Mutating a minibinder against a Tasmanian devil galectin

The target is a galectin from Sarcophilus harrisii.

Target sequence: MMPGMTLKLKGKITDDSDGFVINLGHSPKDIVLHFNPRFEEDVIVCNSQVCGKWQKEYRDDHLCFEPGDEIKLLVTFDEDEFQVKLPDGYQVTFPNRESCCHISYCCVKGGFSLTAFKLE

Starting binder, 71 residues: MLNELRIEFPEGYSVEVRYRGEVIYRLREDESRRGQAVIRVPRFSDLDVEVKLIDREGRETEIYFPILESQ

Predicted complex (target, then binder):
């Protein structure tokens, strides 16, 4: 995945979900965007991981979906930032801390059942 | 009951899909027509679907899909 491309994720949040994770980066231990909606805390947590070590956490209180919802998320990035477009059109912004120009790893886990993936 | 996973990708990508380590789908670059794969997957109690996308420059993107928490 290169800058200017869009990653579209469609899926259903499980009814008993306490949260889910989308990780983008280069490996399971080298994550440039960790995107973690948490329903009990009513927050979206973002971070990065370098050599298996979590960095400074960013939190966005704009959580516009809930367990049981079917949602679409759109992820884009450039050299400065990642943007995750939420179902209501709000964009979560997270810095591209390493000025990454290529994504080679994507993991979707937790209480989110992915049904469609599109890279365009 | 089968769950359906739709995967769409740019023209010129090759695709390999593994379930529990076994290749269940492969699309070669010269067979790609719009970069679309629809994969029917058995209903699951456990889940390891790995998708590998390979561009024309040989750059790989591995995608790990947890399909199963919706049981």
């Amino acid at each position: 995945m290169m800058p200017g491309m869009t990653l579209k994720l469609k899926g259903k949040i499980t009814d008993d979900s306490d949260g889910f994770v989308i990780n983008l980066g280069h490996s399971p231990k080298d994550i440039v965007l960790h995107f973690n909606p948490r329903f009990e805390e009513d927050v979206i947590v973002c971070n990065s991981q370098v050599c298996g070590k979590w960095q400074k956490e960013y939190r966005d209180d704009h959580l516009c979906f809930e367990p049981g919802d079917e949602i679409k998320l759109l992820v884009t990035f450039d050299e400065d930032e990642f943007q995750v477009k939420l179902p209501d059109g709000y964009q979560v912004t997270f810095p591209n801390r390493e000025s990454c120009c290529h994504i080679s790893y994507c993991c979707v886990k937790g209480g989110f059942s992915l049904t469609a993936f599109k890279l365009e | 009951m089968l769950n359906e996973l739709r995967i769409e990708f740019p023209e010129g990508y090759s695709v390999e899909v593994r379930y529990r380590g076994e290749v269940i789908y492969r699309l070669r670059e010269d067979e790609s027509r719009r970069g679309q794969a629809v994969i029917r997957v058995p209903r699951f109690s456990d889940l390891d679907v790995e998708v590998k996308l390979i561009d024309r420059e040989g750059r790989e993107t591995e995608i790990y899909f947890p399909i199963l928490e919706s049981q």

All structures and effects on binding here are computational predictions, not measurements.

1. What happens with E4→I, E8→W and E60→D? These are strand glutamates of the starting binder, which has no reliable pose and so no contacts to assign. The combination is predicted to be deleterious. The pose stays uncertain, leaving the cause unexplained.

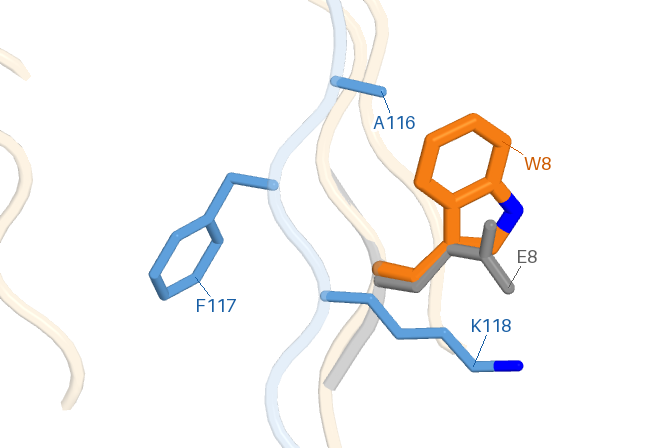
E8→W beside target A116, F117 and K118, with the old side chain gray, the new one orange and target residues blue. Each close-up shows one of several predicted models, with close polar atoms joined by dashes; only those that persist from model to model count as bonds in the text.

2. How does E8→P fare alone, in the same unplaced first strand? It is expected to reduce affinity. There is still no dependable pose, though proline generally suits strands poorly because it lacks a backbone NH.

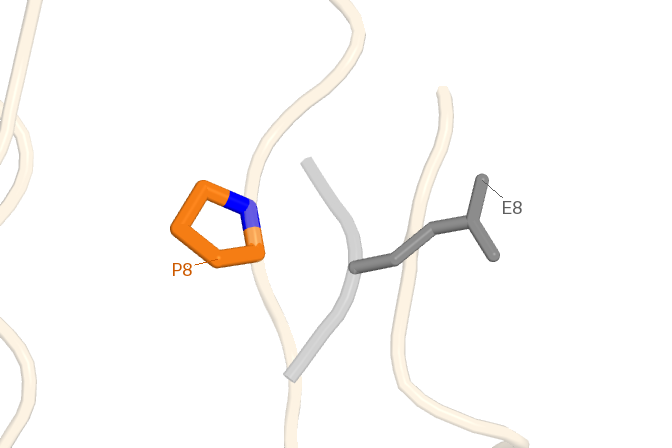
E8→P, with no target residue close enough to draw.

3. What about P66→N, in the binder's sixth strand, again with no known contacts? This is predicted to be strongly beneficial and becomes the running best. A pose emerges, with N66 grazing target V108, K109 and G110. Those contacts are faint, so the likelier explanation is that removing proline frees the strand to pair with the target.

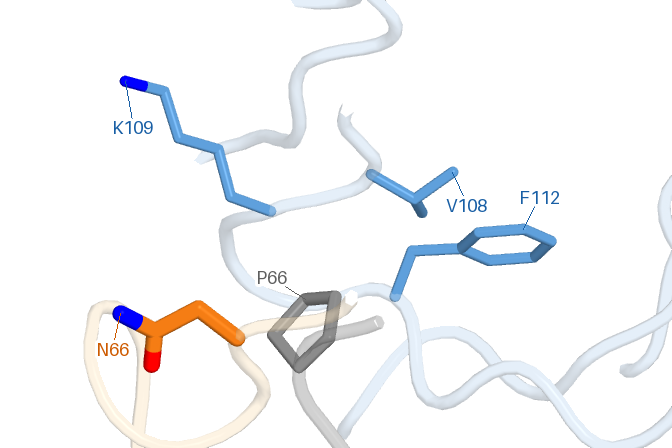
P66→N with target V108, K109 and F112.

4. What follows from Y13→L and R43→G, both in binder loops? Y13 brushes target M5 and L119, while R43 has no stable partner. Together they are expected to reduce affinity sharply. The pose becomes unreliable again. Losing an aromatic ring or adding a flexible glycine might unsettle the fold, but the two cannot be separated.

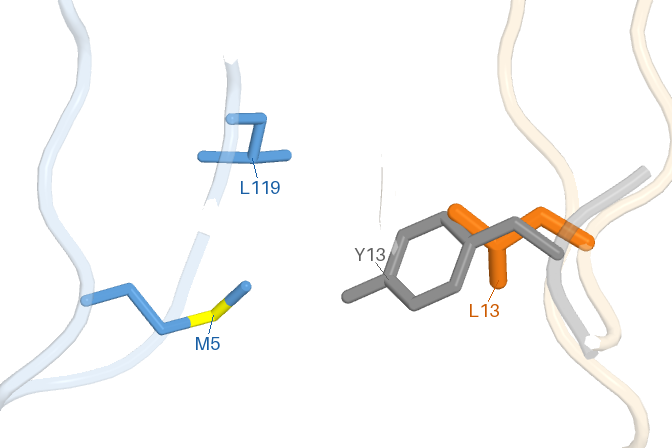
Y13→L with target M5 and L119.

5. Does Y64→F matter? Binder Y64, in the sixth strand, lies against target Y105, and its backbone hydrogen-bonds to those of C106 and V108. The mutation is predicted to be neutral and is not kept. Phenylalanine preserves all these contacts, suggesting that the hydroxyl contributes little.

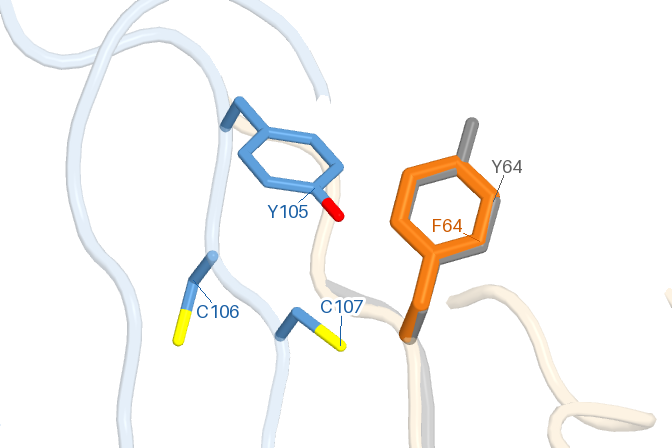
Y64→F with target Y105, C106 and C107.

6. How do E60→F and I63→Q play out in that strand? E60 skims target H102, I103 and S104, and I63 nestles against C106 and F117. The pair is predicted to be strongly deleterious. No reliable pose remains. A polar glutamine plausibly suits that hydrophobic patch badly, although F60 may share the blame.

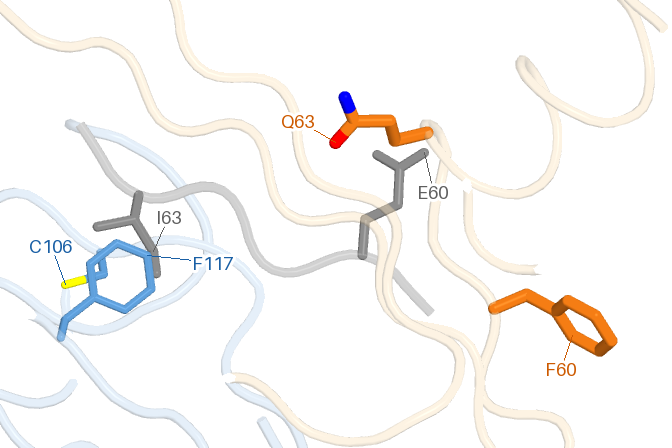
I63→Q and E60→F laid onto the earlier pose, with target C106 and F117.

7. What comes of R59→M with N66→W? At one end of the sixth strand, R59 rests on target M2 and H102; at the other, N66 grazes V108 to G110. Affinity is expected to fall. M59 keeps only H102, while W66 settles against C107 and K109. Losing M2 could be the cost, or tryptophan could be too bulky here.

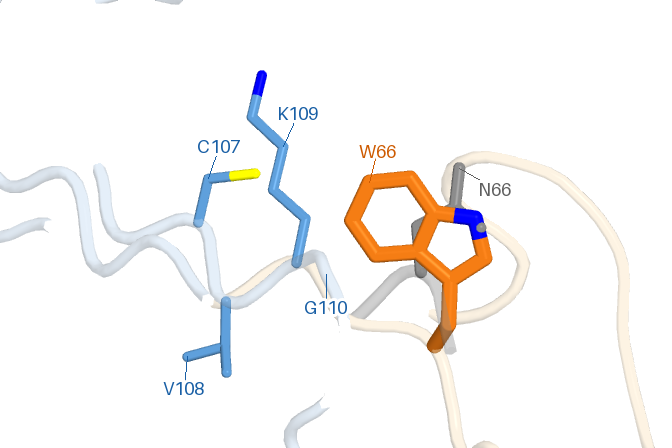
N66→W with target C107, V108, K109 and G110.

8. What do D48→R, E62→Y and I67→V do together? D48, in the fifth strand, and I67, in a loop, have no lasting target contact, while E62 pairs its backbone with target S104 and C106. The set is expected to enhance affinity greatly and becomes the running best. R48 hydrogen-bonds to the backbone of target V108, Y62 keeps the pairing, and V67 lightly touches S113 and L114. Binder N66 also gains a backbone bond to target L114, and binder L53 meets target F117. Arginine's reach and tyrosine's preference for strands may both help, but no mutation can be credited alone.

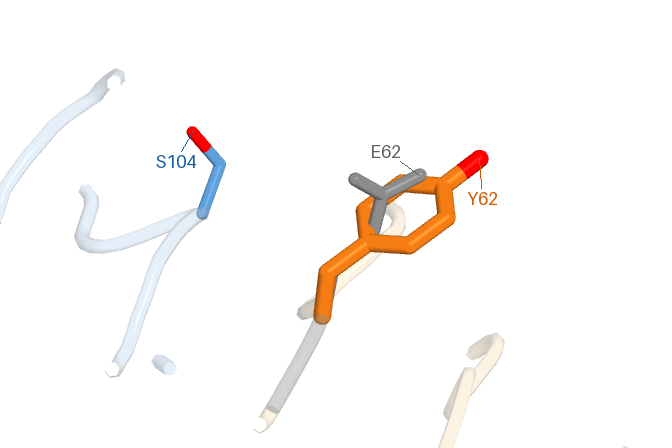
E62→Y with target S104.

9. What is the effect of L68→R? This binder loop leucine sits against target K12, S113 and T115 and bonds to L114 backbone to backbone. The prediction is strongly deleterious. R68 merely brushes T14, G110 and S113. Binder R48 loses its bond, and binder F65 leaves target V108 and F117. A positive charge probably fits poorly beside K12, dislodging this end of the interface.

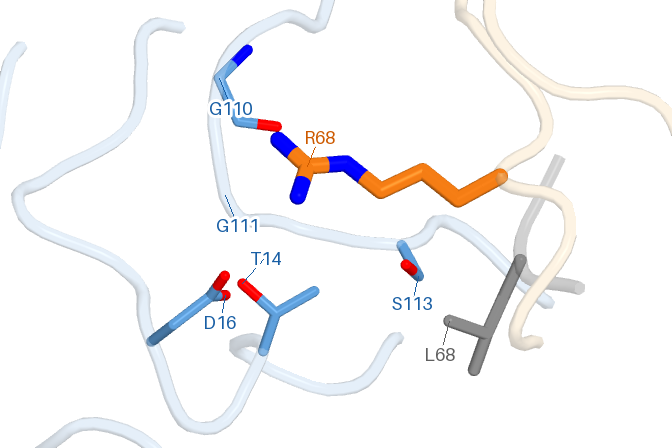
L68→R with target T14, D16, G110, G111 and S113.

10. And T61→L? In the sixth strand, T61 hydrogen-bonds to the backbones of target M1 and I103 and leans on S104. This is predicted to be neutral, so threonine stays. L61 lies against I103, S104 and Y105, and binder Y13 and L53 gain contact with target L119. The added packing may offset the lost hydrogen bonds.

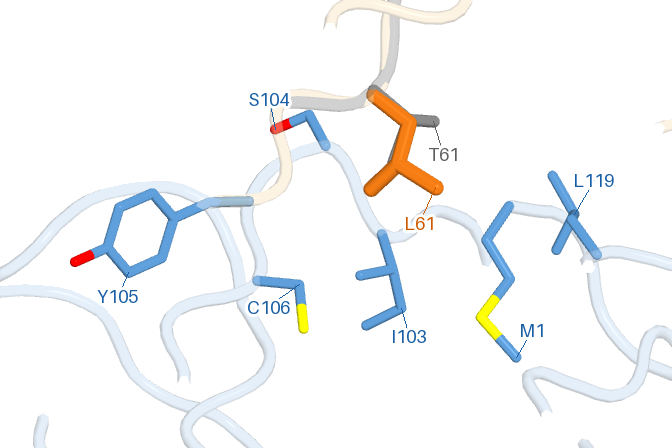
T61→L with target M1, I103, S104, Y105, C106 and L119.

11. What if Y64→L accompanies L68→R? Y64 now covers target Y105 and C107 while pairing with C106 and V108, and L68 occupies its site by K12, S113 and T115. A large drop in affinity is expected. L64 gives up only C107, but R68 has no stable contact, and binder R48 and F65 lose the same contacts as in trial 9. L68→R could account for this by itself, so little is learned about L64.

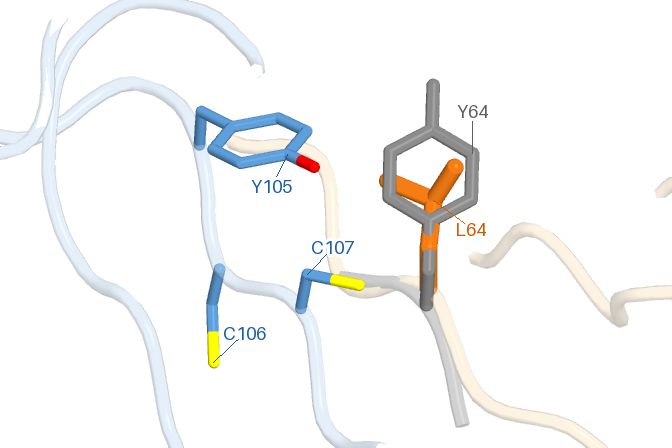
Y64→L with target Y105, C106 and C107.

12. How does the binder respond to R6→Y and F9→V? R6, in the first strand, pairs its backbone with target T115 and F117, and F9, in a loop, just reaches L119. The two are predicted to be strongly deleterious. Both keep those contacts, and Y6 adds A116. However, binder L5 moves against target L114 to A116, while binder R48 and N66 lose their bonds and L68 leaves target K12. The binder seems to shift at the expense of its other anchors.

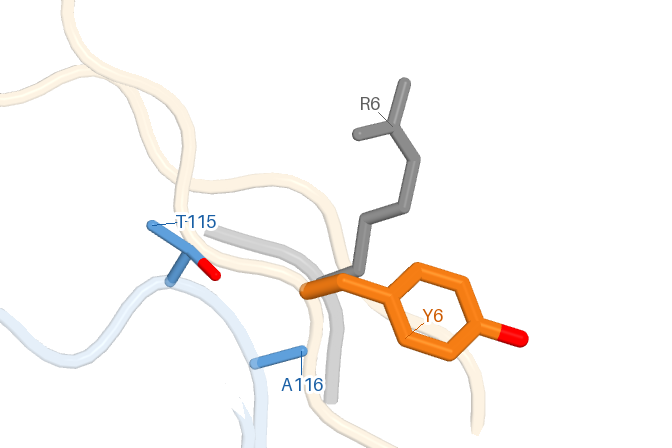
R6→Y with target T115 and A116.

13. What about R6→Y paired with L53→I? R6 has the same backbone partners, and L53, in the fifth strand, presses on target F117. Affinity is expected to be greatly reduced. Y6 again adds A116, and I53 touches both F117 and L119, but binder R48 and N66 lose their bonds and F65 loses target F117. The repeated pattern casts suspicion on Y6 without isolating it.

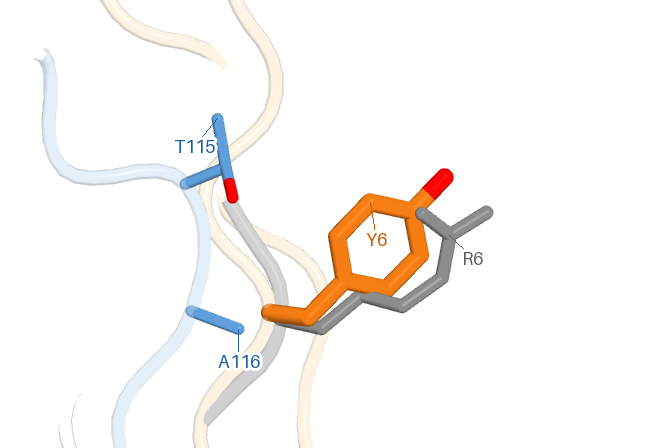
R6→Y with target T115 and A116.

14. What does R59→I do by itself? Binder R59 currently rests on target M2. The mutation is predicted to be strongly deleterious. I59 touches H102 instead, binder T61 loses its bond to target I103, and binder R48 and F65 part from target V108. Methionine also lost M2 in trial 7, so arginine's length or charge may help seat this end of the strand.

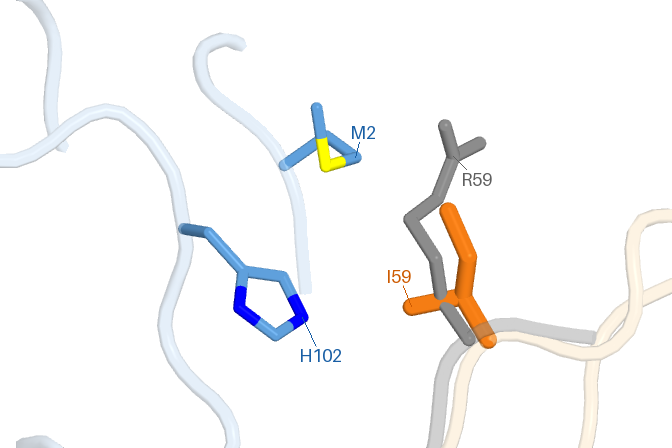
R59→I with target M2 and H102.

15. How does R48→K compare? Binder R48 hydrogen-bonds to the backbone of target V108. The swap is expected to reduce affinity. K48 finds no lasting contact despite carrying the same charge, which suggests that the bond needs arginine's longer reach and broad, hydrogen-donating guanidinium group.

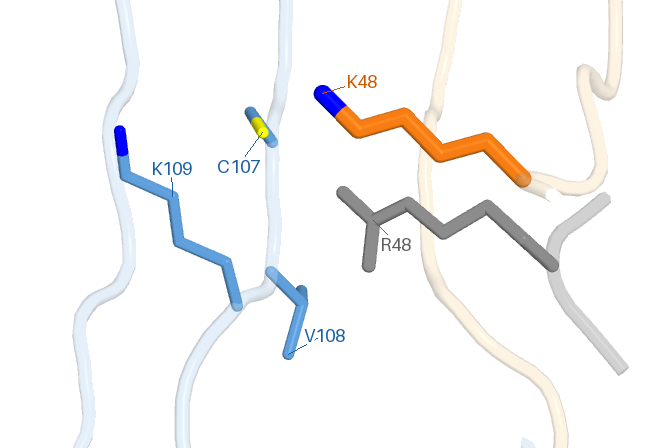
R48→K with target C107, V108 and K109.

16. Where do E4→L and Y64→L lead? E4, in the first strand, grazes target T115, while Y64 covers Y105 and C107 and pairs with C106 and V108. The combination is predicted to be beneficial and becomes the running best. L4 still only grazes T115, L64 keeps everything but C107, and binder N66 now nestles against target S113. Position 64 apparently needs no aromatic ring, but the contacts do not reveal which mutation supplies the gain.

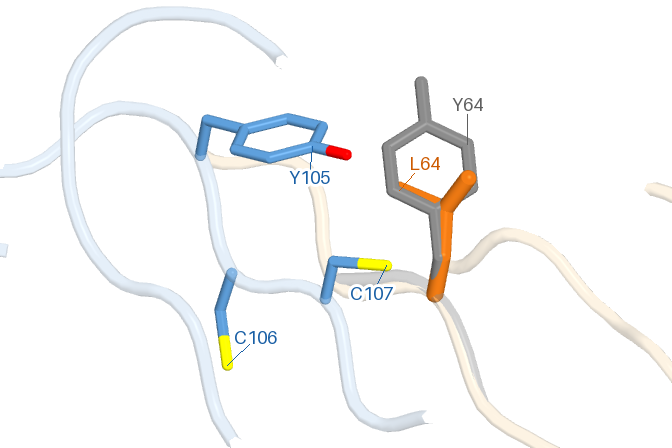
Y64→L with target Y105, C106 and C107.

17. What results from R6→Y, Y13→W and L68→R? R6 pairs with target T115 and F117 and now touches A116, Y13 brushes M5 and L119, and L68 holds its site by K12 and S113 to T115. The trio is predicted to be strongly deleterious. Y6 keeps its contacts and W13 lies more fully against M5 and L119, but R68 disengages and binder R48 loses its bond. L68→R is the likeliest cause, given trial 9, though Y6 may contribute.

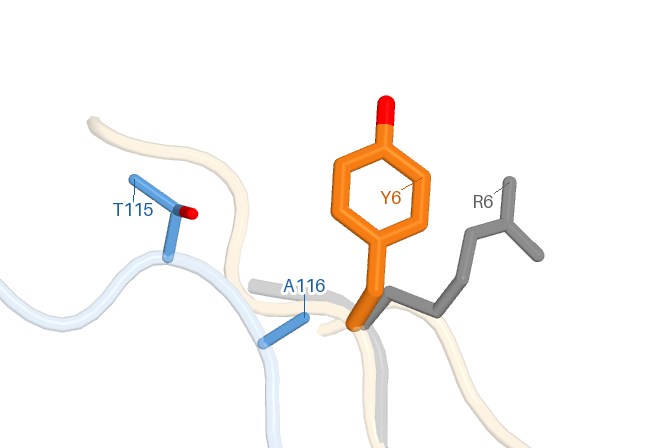
R6→Y with target T115 and A116.

18. What does N66→R bring? Binder N66 sits against target S113 and bonds to L114 backbone to backbone. Affinity is expected to drop steeply. R66 only skims V108, binder R48 loses its bond, and binder L68 lets go of target K12 and L114. Taken with the proline and tryptophan variants, this suggests that the position needs a compact residue as well as a backbone NH.

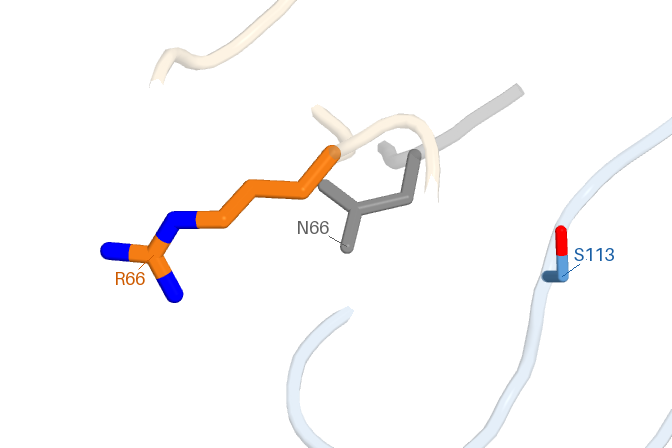
N66→R with target S113.

The best design overall comes from trial 16 and carries E4→L, D48→R, E62→Y, Y64→L, P66→N and I67→V. It has a confidently modelled interface and is predicted to bind far better than the start.

Final sequence: MLNLLRIEFPEGYSVEVRYRGEVIYRLREDESRRGQAVIRVPRFSDLRVEVKLIDREGRETYILFNVLESQ

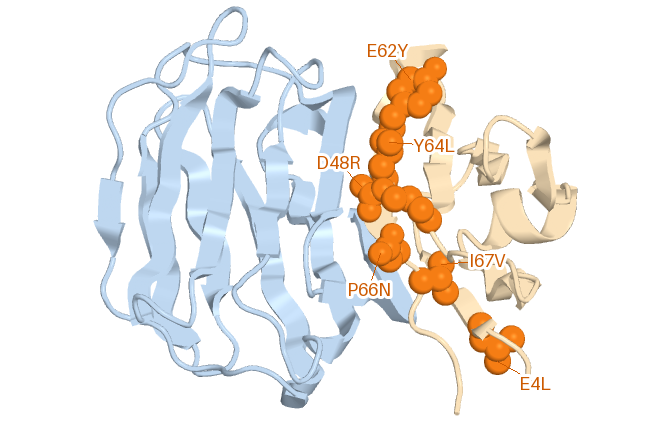
The final complex, with the target pale blue, the binder pale orange and the mutated side chains as orange spheres.

What does this target want from a binder? The predictions favor two binder strands pairing with exposed target strands. Binder positions 62 and 64 pair with target S104, C106 and V108, while positions 6 and 8 pair with T115, F117 and L119, and binder E8 adds a salt bridge to K118. Between them, hydrophobic binder residues I7, V51, L53, I63 and F65 gather around target F117.

At the edges, the predictions favor arginine at binder position 48 to reach the target's V108 backbone, arginine at 59 against M2, a compact asparagine at 66 by S113 and L114, and leucine at 68 against K12 and T115. Position 61 accepts threonine or leucine, and 64 accepts aromatic or aliphatic side chains. They disfavor proline in the pairing strands, arginine at 66 or 68, lysine at 48 and isoleucine at 59. Tyrosine at 6 and glutamine at 63 are also suspect, though neither is tried alone.